# Mutating a nanobody against a Burkholderiales RHS repeat-associated core domain

The target was an RHS repeat-associated core domain-containing protein from Burkholderiales.

Target sequence: TNPIRFPGQYRDEETGLHYNRNRYYDPQTGRFVSKDPIGLSGGINVYQYAPNPTLWIDPLGLSGTDVYRAMKTGSDGLPIAEPTARGLGARPGVDIPVDSNGMVHPDTGGISVAPESARNLPTHRRPENLGGTGKDCACLLNTADLPKSLRYVRDSAKHGTIQPSASMSLSDYQAALGSTRDKWIKQ

Starting nanobody, numbered sequentially: QVQLQESGGGLVQAGGSLRLSCAASGTISNIRSRGWYRQAPGKEREFVATINKDGNTYYADSVKGRFTISRDNAKNTVYLQMNSLKPEDTAVYYCAVFLYDFDYDPYWGQGTQVTVSS

Predicted starting complex, target first:
């Protein structure tokens, strides 16, 4: 089968091989299921071409990138929303510049995440079972689950940011980040 | 380790121009954005301008149309061209470098004084 480009299907060649790696499209809900949705099978979760590419088209462009952030978690197992390096939040003026009107802007910064694998976390954030020295668990989010006010931007093989999609107040940006709290999966 | 050195500050009359430079020493391979901030006596440090990896720029409202941020990647240098200067632009101007990496604080320069006389 010849992999032919389709609108909305072949849209990010740097990350395309990782789309749908551990995700499956659920036609009943119209959503992708994140993180080992077929954990009962336990098999190789490598994305594979269908014999007929048109049958495997992602017509809504809903596949995203798995990203990882080492964060403190509360007793409920979810990341703690706070504007710190270890929290679900941005350090003002450090992670993202804040202008004199209290606004943050796209493409100026954001909170750091590691794409594709928790192994891409830096050593001091990577958990010990993955060869790092980090004390926090890696938390997983698929970027398709981000609200419209946030976007993921990859800037290297091992780093990306979750940023505001448009100019907004710092407080709105922090609230948008906090709204993702229940979408992170502790690894 | 990155060290930042600003230059180009000084005394200028209102309506005049200055060009600030900020040269980075050391190996820098993970810069996300570079920016300029300023701090007047008794006030908090405030954002002036930023330029990201892709060359997109953002400015404080108070300087739009008068200030231009630019860069020379070969020299590891960022510039701030300041035209139509006003006495309220008087401040210490700081260069900042933001990195693509987890947990790193921005690097800050030591600052350069800009004084605009009326």
């Amino acid at each position: 089968t010849n992999p032919i480009r389709f609108p909305g299907q072949y849209r990010d060649e740097e990350t395309g091989l990782h789309y749908n790696r551990n995700r499956y499209y659920d036609p009943q809900t119209g959503r992708f299921v994140s993180k080992d949705p077929i954990g009962l099978s336990g098999g190789i979760n490598v994305y594979q071409y269908a014999p007929n590419p048109t049958l495997w088209i992602d017509p809504l462009g809903l596949s995203g990138t798995d990203v990882y952030r080492a964060m403190k978690t509360g007793s409920d197992g979810l990341p703690i929303a706070e504007p710190t390096a270890r929290g679900l939040g941005a350090r003002p003026g450090v992670d993202i510049p804040v202008d004199s009107n209290g606004m943050v802007h796209p493409d100026t910064g954001g909170i750091s995440v590691a794409p594709e694998s928790a192994r891409n976390l830096p050593t001091h954030r990577r958990p010990e079972n993955l060869g790092g020295t980090g004390k926090d668990c890696a938390c997983l989010l698929n970027t398709a689950d981000l609200p419209k006010s946030l976007r993921y931007v990859r800037d290297s093989a091992k780093h990306g940011t979750i940023q505001p999609s448009a100019s907004m107040s710092l407080s709105d940006y922090q609230a948008a980040l906090g709204s993702t709290r229940d979408k992170w999966i502790k690894q | 380790q990155v060290q930042l050195q600003e230059s180009g500050g000084g005394l200028v009359q209102a309506g005049g121009s200055l060009r600030l430079s900020c040269a980075a020493s050391g190996t820098i391979s993970n810069i996300r954005s570079r920016g300029w901030y300023r701090q007047a006596p008794g006030k908090e440090r405030e954002f002036v301008a930023t330029i990201n990896k892709d060359g997109n720029t953002y400015y404080a409202d108070s300087v739009k149309g008068r200030f231009t941020i630019s860069r020379d990647n070969a020299k590891n240098t960022v510039y701030l061209q300041m035209n139509s200067l006003k006495p309220e632009d008087t401040a210490v101007y700081y260069c900042a470098v933001f990195l693509y990496d987890f947990d790193y604080d921005p690097y800050w320069g030591q600052g350069t004084q800009v004084t605009v006389s009326s």

All structures and outcomes here were computed rather than measured, so every statement about binding rests on a prediction of the interface.

## 1. Arg32Ser

In the starting nanobody, the first reference, CDR1 residue Arg32 hydrogen-bonded to the backbone of target Val94 and Asp95 and lay against Gly109. Serine in its place was predicted to be strongly advantageous, and this design became the reference.

Ser32 and neighbouring Ser33 both formed hydrogen bonds to the backbone of target Thr108, while the nanobody's Phe98 gained contact with target Ile96. Removing the long arginine probably let CDR1 settle closer to the target loop.

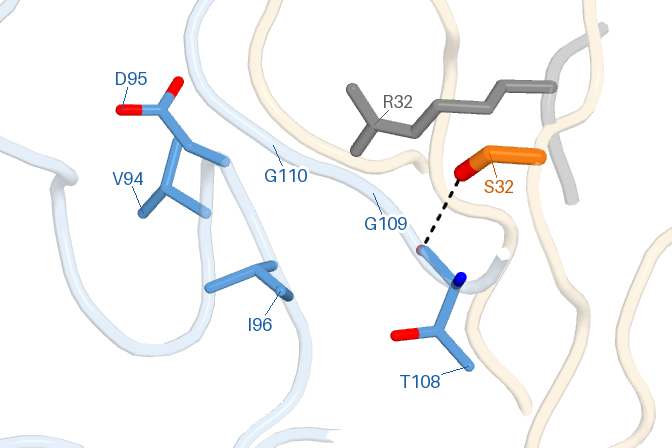
Arg32Ser near target Val94, Asp95 and Thr108, with the old side chain gray, the new one orange and target residues blue. The close-ups each come from a single predicted structure, whose polar contacts are dashed; some don't hold up in repeat predictions, and the text doesn't count them.

## 2. Asp54Lys

Asp54 in CDR2 sat close to another acid, target Asp107. Reversing its charge was predicted to be advantageous, and the lysine was carried into the reference.

Lys54 rested against Asp107 and formed a salt bridge with it. Turning repulsion into attraction apparently outweighed the cost of having target Arg151 nearby.

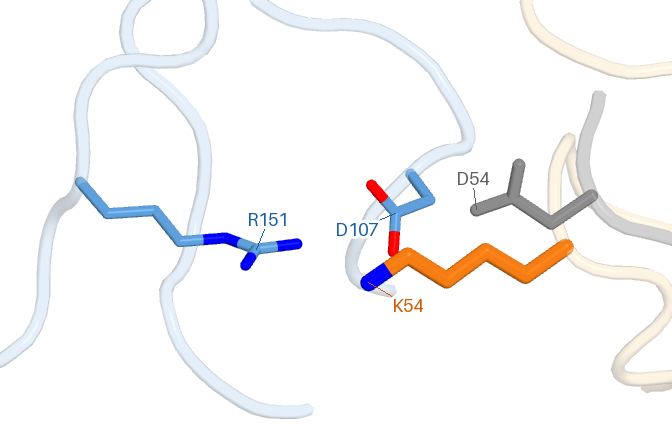
Asp54Lys with target Asp107 and Arg151.

## 3. Tyr58Gly

Tyr58, also in CDR2, leaned on His105 in a target loop. The mutation to glycine was predicted to be severely damaging, and the reference stood.

The complex could not be modelled reliably, so no new contacts could be read. Plausibly, glycine both left His105 uncovered and loosened the nanobody's backbone.

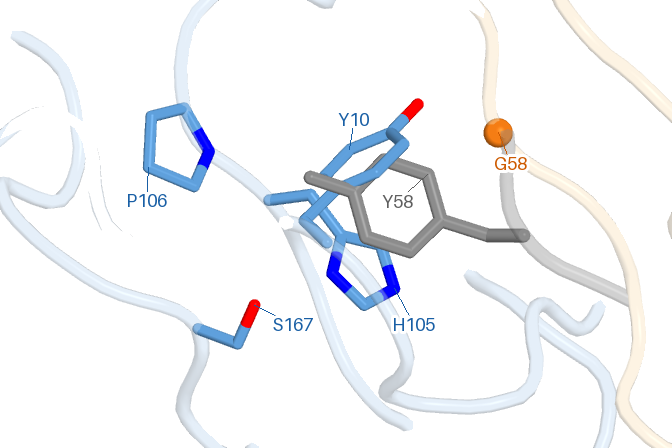
Tyr58Gly near target His105, Pro106 and Ser167.

## 4. Tyr100Asn/Asp101Thr

In CDR3, Tyr100 contacted target Gly109, Asp155 and Thr161 and hydrogen-bonded to Gln163, while Asp101 made backbone hydrogen bonds with Ser112 and His159. Together, the two mutations were predicted to be advantageous, and both entered the reference.

Asn100 touched Asp155, and both new residues made backbone hydrogen bonds with His159. The nanobody's Asp103 lost its packing against target Arg125 but kept the salt bridge. A shorter contact list does not readily explain a gain. Smaller, neutral residues may have suited these strands near the acidic Asp155, but neither mutation could be credited alone.

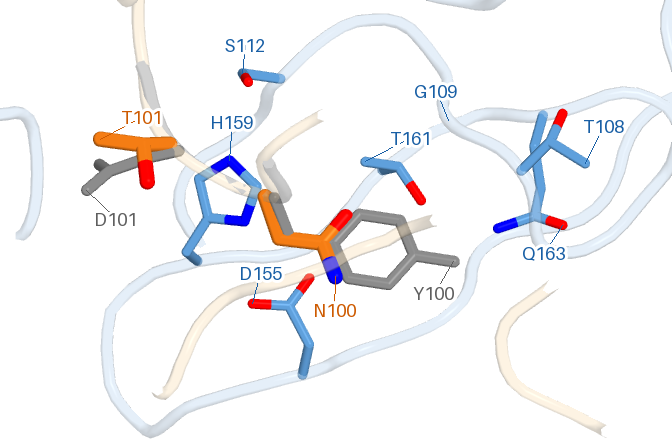
Tyr100Asn/Asp101Thr near target Ser112, Asp155, His159 and Thr161.

## 5. Tyr58Leu

Here leucine replaced the CDR2 tyrosine that lay on target His105. It was predicted to be highly damaging and was not kept.

Leu58 still reached His105, but the nanobody's Asn52 lost its contacts with target Pro106 and Thr108, and Lys53 lost its main-chain hydrogen bond with target Asp107. Taken with the glycine result, this suggested that a flat ring helped position CDR2 along the target loop.

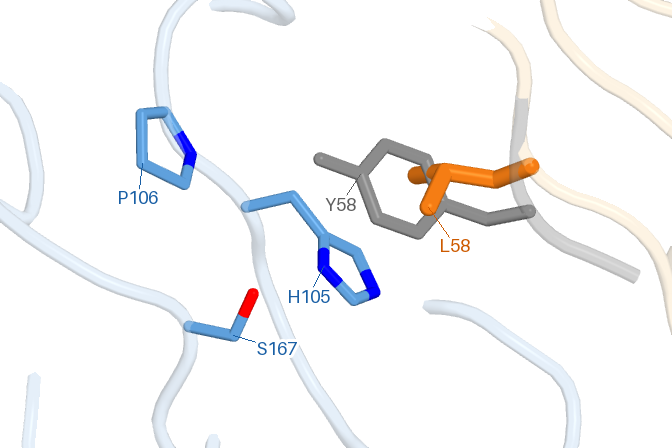
Tyr58Leu beside target His105 and Pro106.

## 6. Asn100Gly/Pro106Phe

Within CDR3, Asn100 contacted target Asp155 and His159, and the nanobody's Pro106 rested on target Val94. The double mutation was predicted to be very damaging, leaving the reference unchanged.

The nanobody shifted on the target. Gly100 only grazed His159, Phe106 lay against Pro97, and nanobody residues 32, 52 and 53 lost contacts with target Asp107 or Thr108. Added flexibility or a bulky ring replacing a rigid proline could have been responsible.

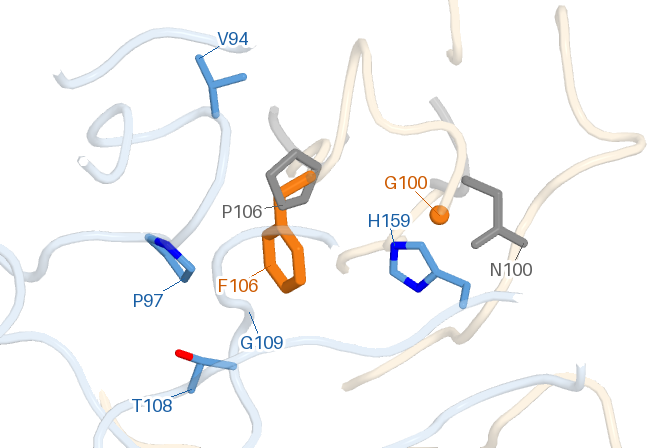
Asn100Gly/Pro106Phe near target Val94, Pro97 and His159, with the old nanobody superposed on the new pose.

## 7. Phe98Met

Phe98 in CDR3 covered a nonpolar loop patch formed by target Gly93, Val94, Ile96 and Pro97. Methionine there was predicted to be damaging, so phenylalanine stayed.

Met98 retained only the Pro97 contact. Although hydrophobic, its narrow, flexible chain probably could not span the patch as the ring had.

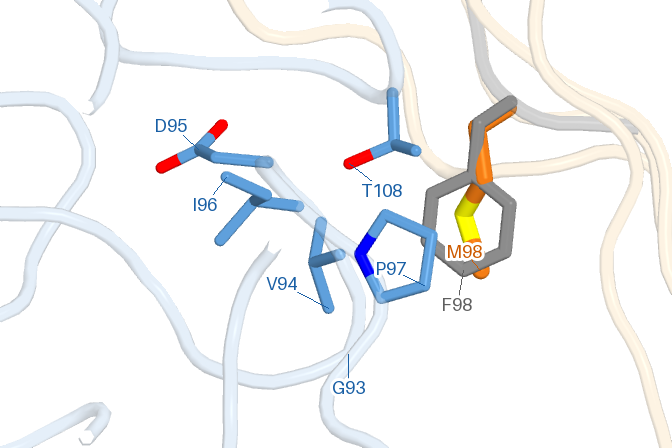
Phe98Met beside target Gly93, Val94, Ile96 and Pro97.

## 8. Tyr58Phe/Phe102Tyr

Tyr58 in CDR2 contacted target His105, while Phe102 in CDR3 nestled among target Ser112, Val113, Ala114, Leu121, Pro122 and His159. Removing a hydroxyl from one ring and adding it to the other was predicted to be damaging, and neither mutation was adopted.

Phe58 stayed on His105. Tyr102 kept most of the packing, reached target Arg125 and hydrogen-bonded to the backbone of Tyr68 and Ala114. However, the nanobody's Lys53 lost its main-chain bond to target Asp107. The new hydrogen bonds may not have repaid the burial of a hydroxyl, though the loss could equally have come from position 58.

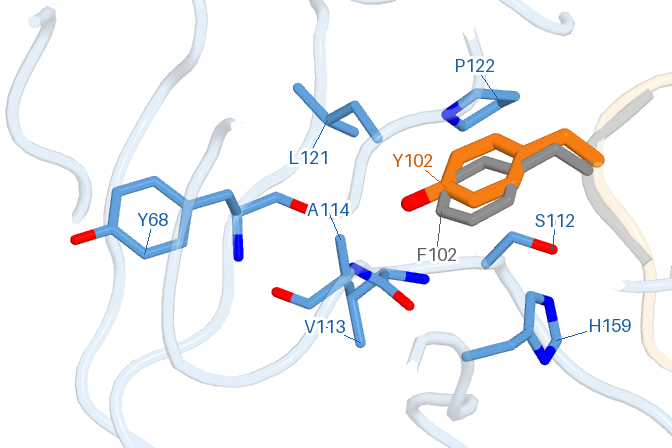
Phe102Tyr among target Tyr68, Val113, Ala114, Leu121 and Pro122.

## 9. Asp103Trp

Asp103 in CDR3 met a target helix, hydrogen-bonding to His124 and forming a salt bridge with Arg125. Tryptophan was predicted to be severely damaging, and the reference held.

Trp103 spread over target Arg69, Ser112, Val113, Leu121, Pro122 and Arg125, but both polar interactions vanished. Contacts rearranged elsewhere too, with the nanobody's Phe102 leaving target Ser112 and Ser32 losing its bond to target Thr108. The indole likely crowded Phe102, and its extra surface seemed a poor substitute for a matched charge.

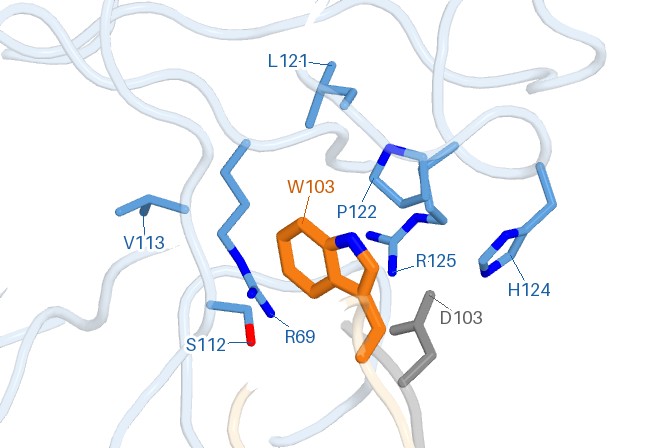
Asp103Trp near target Arg69, Pro122, His124 and Arg125.

## 10. Phe98Tyr/Asn100Asp

In CDR3, Phe98 lay across the target's nonpolar patch around Val94 and Pro97, and Asn100 touched target Asp155 and His159. This pair of mutations was predicted to be strongly damaging and was set aside.

No dependable binding mode emerged. An acid beside Asp155 or a hydroxyl on the nonpolar patch could each have been unfavorable, and this design could not separate them.

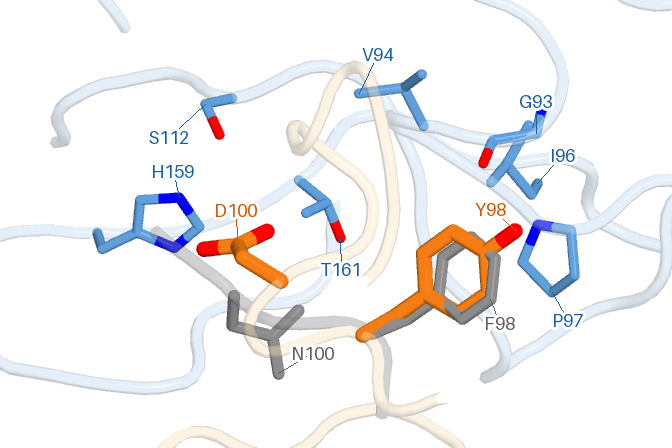
Phe98Tyr/Asn100Asp near target Val94, Pro97 and His159, with the variant superposed on the earlier design's pose.

## 11. Phe98Tyr

This design changed only Phe98, the ring covering target Gly93, Val94, Ile96 and Pro97. On its own, tyrosine was predicted to be highly damaging, and the reference remained.

Tyr98 touched only Val94, and the nanobody's Asn52 came away from target Thr108. The patch apparently could not accommodate the hydroxyl. This mutation could account for the previous design's large loss, leaving the effect of Asn100Asp unknown.

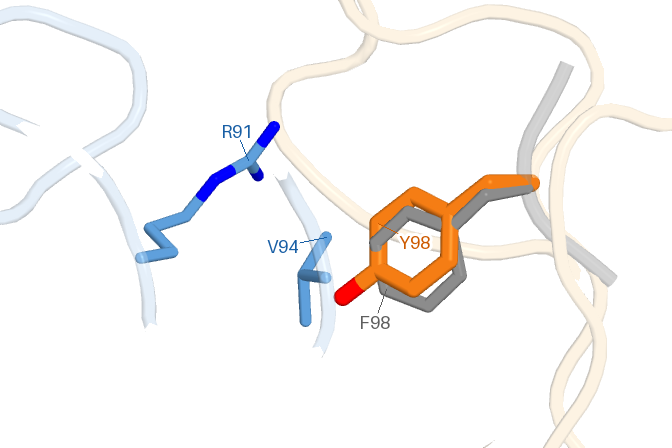
Phe98Tyr near target Arg91 and Val94, with the old nanobody superposed on the new pose.

## 12. Phe102Met

Phe102 occupied the pocket lined by target Ser112 to Ala114, Leu121, Pro122 and His159. Exchanging it for methionine was predicted to be very damaging, so the ring was retained.

Met102 kept the other contacts but missed Ala114 and His159. The pocket probably needed the breadth and rigidity of a ring to be filled.

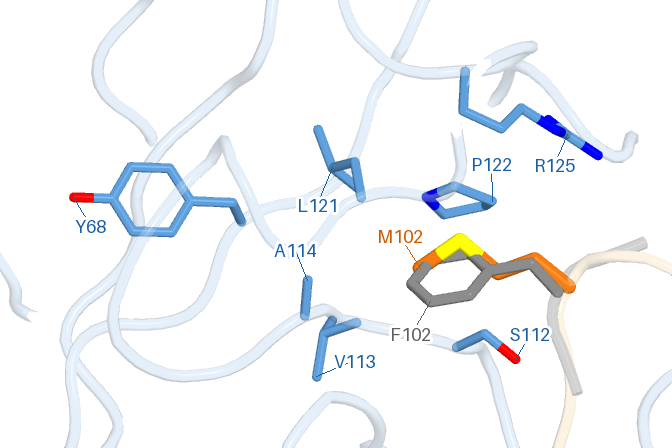
Phe102Met among target Ser112, Val113, Ala114, Leu121 and Pro122.

## 13. Lys54Tyr

Lys54 in CDR2 formed a salt bridge with target Asp107, close to Arg151. Tyrosine at this position was predicted to be strongly damaging and was discarded.

Tyr54 still touched Asp107 but could not pair with its charge. The nanobody's Asn52 and Lys53 lost contacts with target Thr108 and Asp107, although Tyr58 reached Thr108. With both an acid and a neutral ring faring worse than lysine, positive charge seemed to be what mattered.

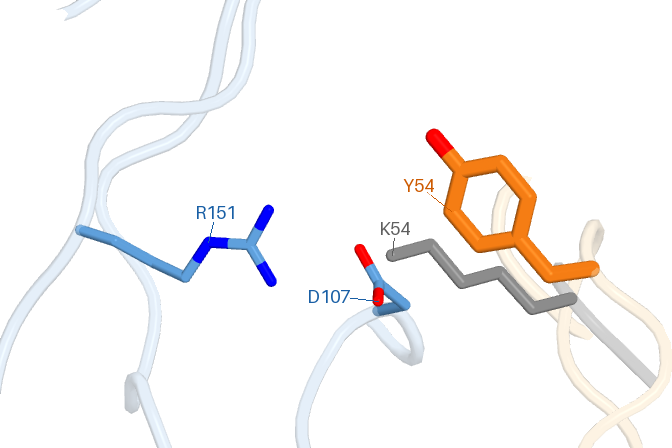
Lys54Tyr with target Asp107 and Arg151.

## 14. Phe98Val

Valine replaced the CDR3 phenylalanine spanning target Gly93, Val94, Ile96 and Pro97. The mutation was predicted to be damaging, and the reference was kept.

Val98 held Ile96 and Pro97 but lost Gly93 and Val94. The nanobody's Tyr104 picked up Val94, while its Asp105 lost a salt bridge with target Arg91. Like methionine, valine seemed to cover too little of the patch, yet both cost less than tyrosine.

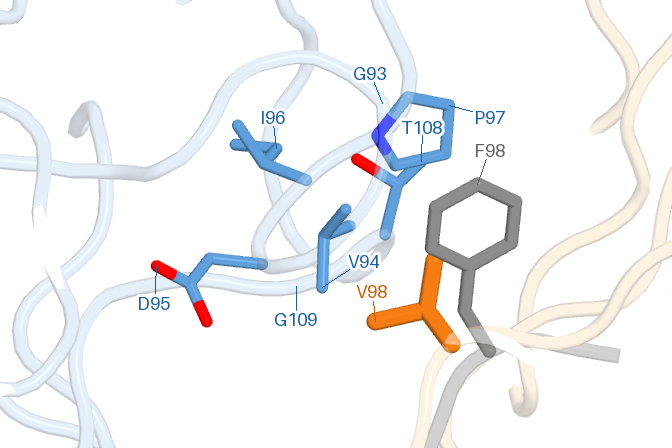
Phe98Val beside target Gly93, Val94, Ile96 and Pro97.

## 15. Ser33Asp

Ser33 in CDR1 sat against target Thr108 and hydrogen-bonded to its backbone. Aspartate was predicted to be severely damaging and did not enter the reference.

The model gave no trustworthy placement of the nanobody. A carboxylate would probably have been costly to bury against this loop, particularly near target Asp107.

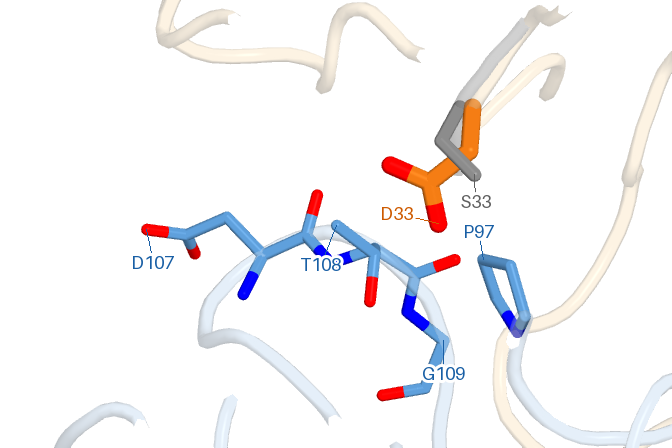
Ser33Asp near target Pro97, Asp107 and Thr108, with the variant superposed on the earlier design's pose.

## The final design and what the target favors

The best nanobody was design 4, carrying Arg32Ser/Asp54Lys/Tyr100Asn/Asp101Thr. Its interface was modelled with confidence and was predicted to be far better than the starting one.

Final sequence: QVQLQESGGGLVQAGGSLRLSCAASGTISNISSRGWYRQAPGKEREFVATINKKGNTYYADSVKGRFTISRDNAKNTVYLQMNSLKPEDTAVYYCAVFLNTFDYDPYWGQGTQVTVSS

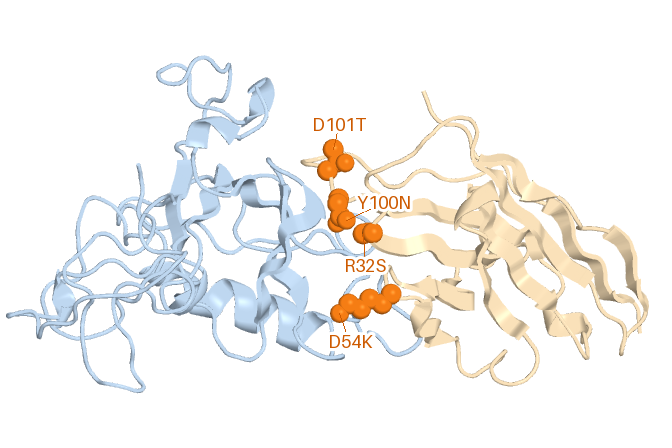
The final complex, with the target pale blue, the nanobody pale orange and the side chains that differ from the start as orange spheres.

Along the target loop from His105 to Thr108, the predictions favored small, neutral hydrogen-bonding residues at nanobody positions 32 and 33, lysine at 54 opposite target Asp107, and tyrosine at 58 on target His105. Asn52 and Lys53 of the nanobody also held this loop, and several damaging designs disturbed their contacts.

In CDR3, they favored phenylalanine at 98 for the target's Gly93 to Pro97 patch and at 102 for the pocket around target Val113 and Pro122. Aspartate at 103 suited target His124 and Arg125, and Asn100 and Thr101 were favored as a pair beside target His159. The nanobody's Phe47 and Asp105 contacted target Asp99 and Arg91, respectively, but were never mutated.

The predictions argued against arginine at 32, acids at 33 or 54, nonaromatic replacements at 58, 98 or 102, a hydroxyl on the ring at 98, and trading either salt bridge at 54 or 103 for aromatic bulk.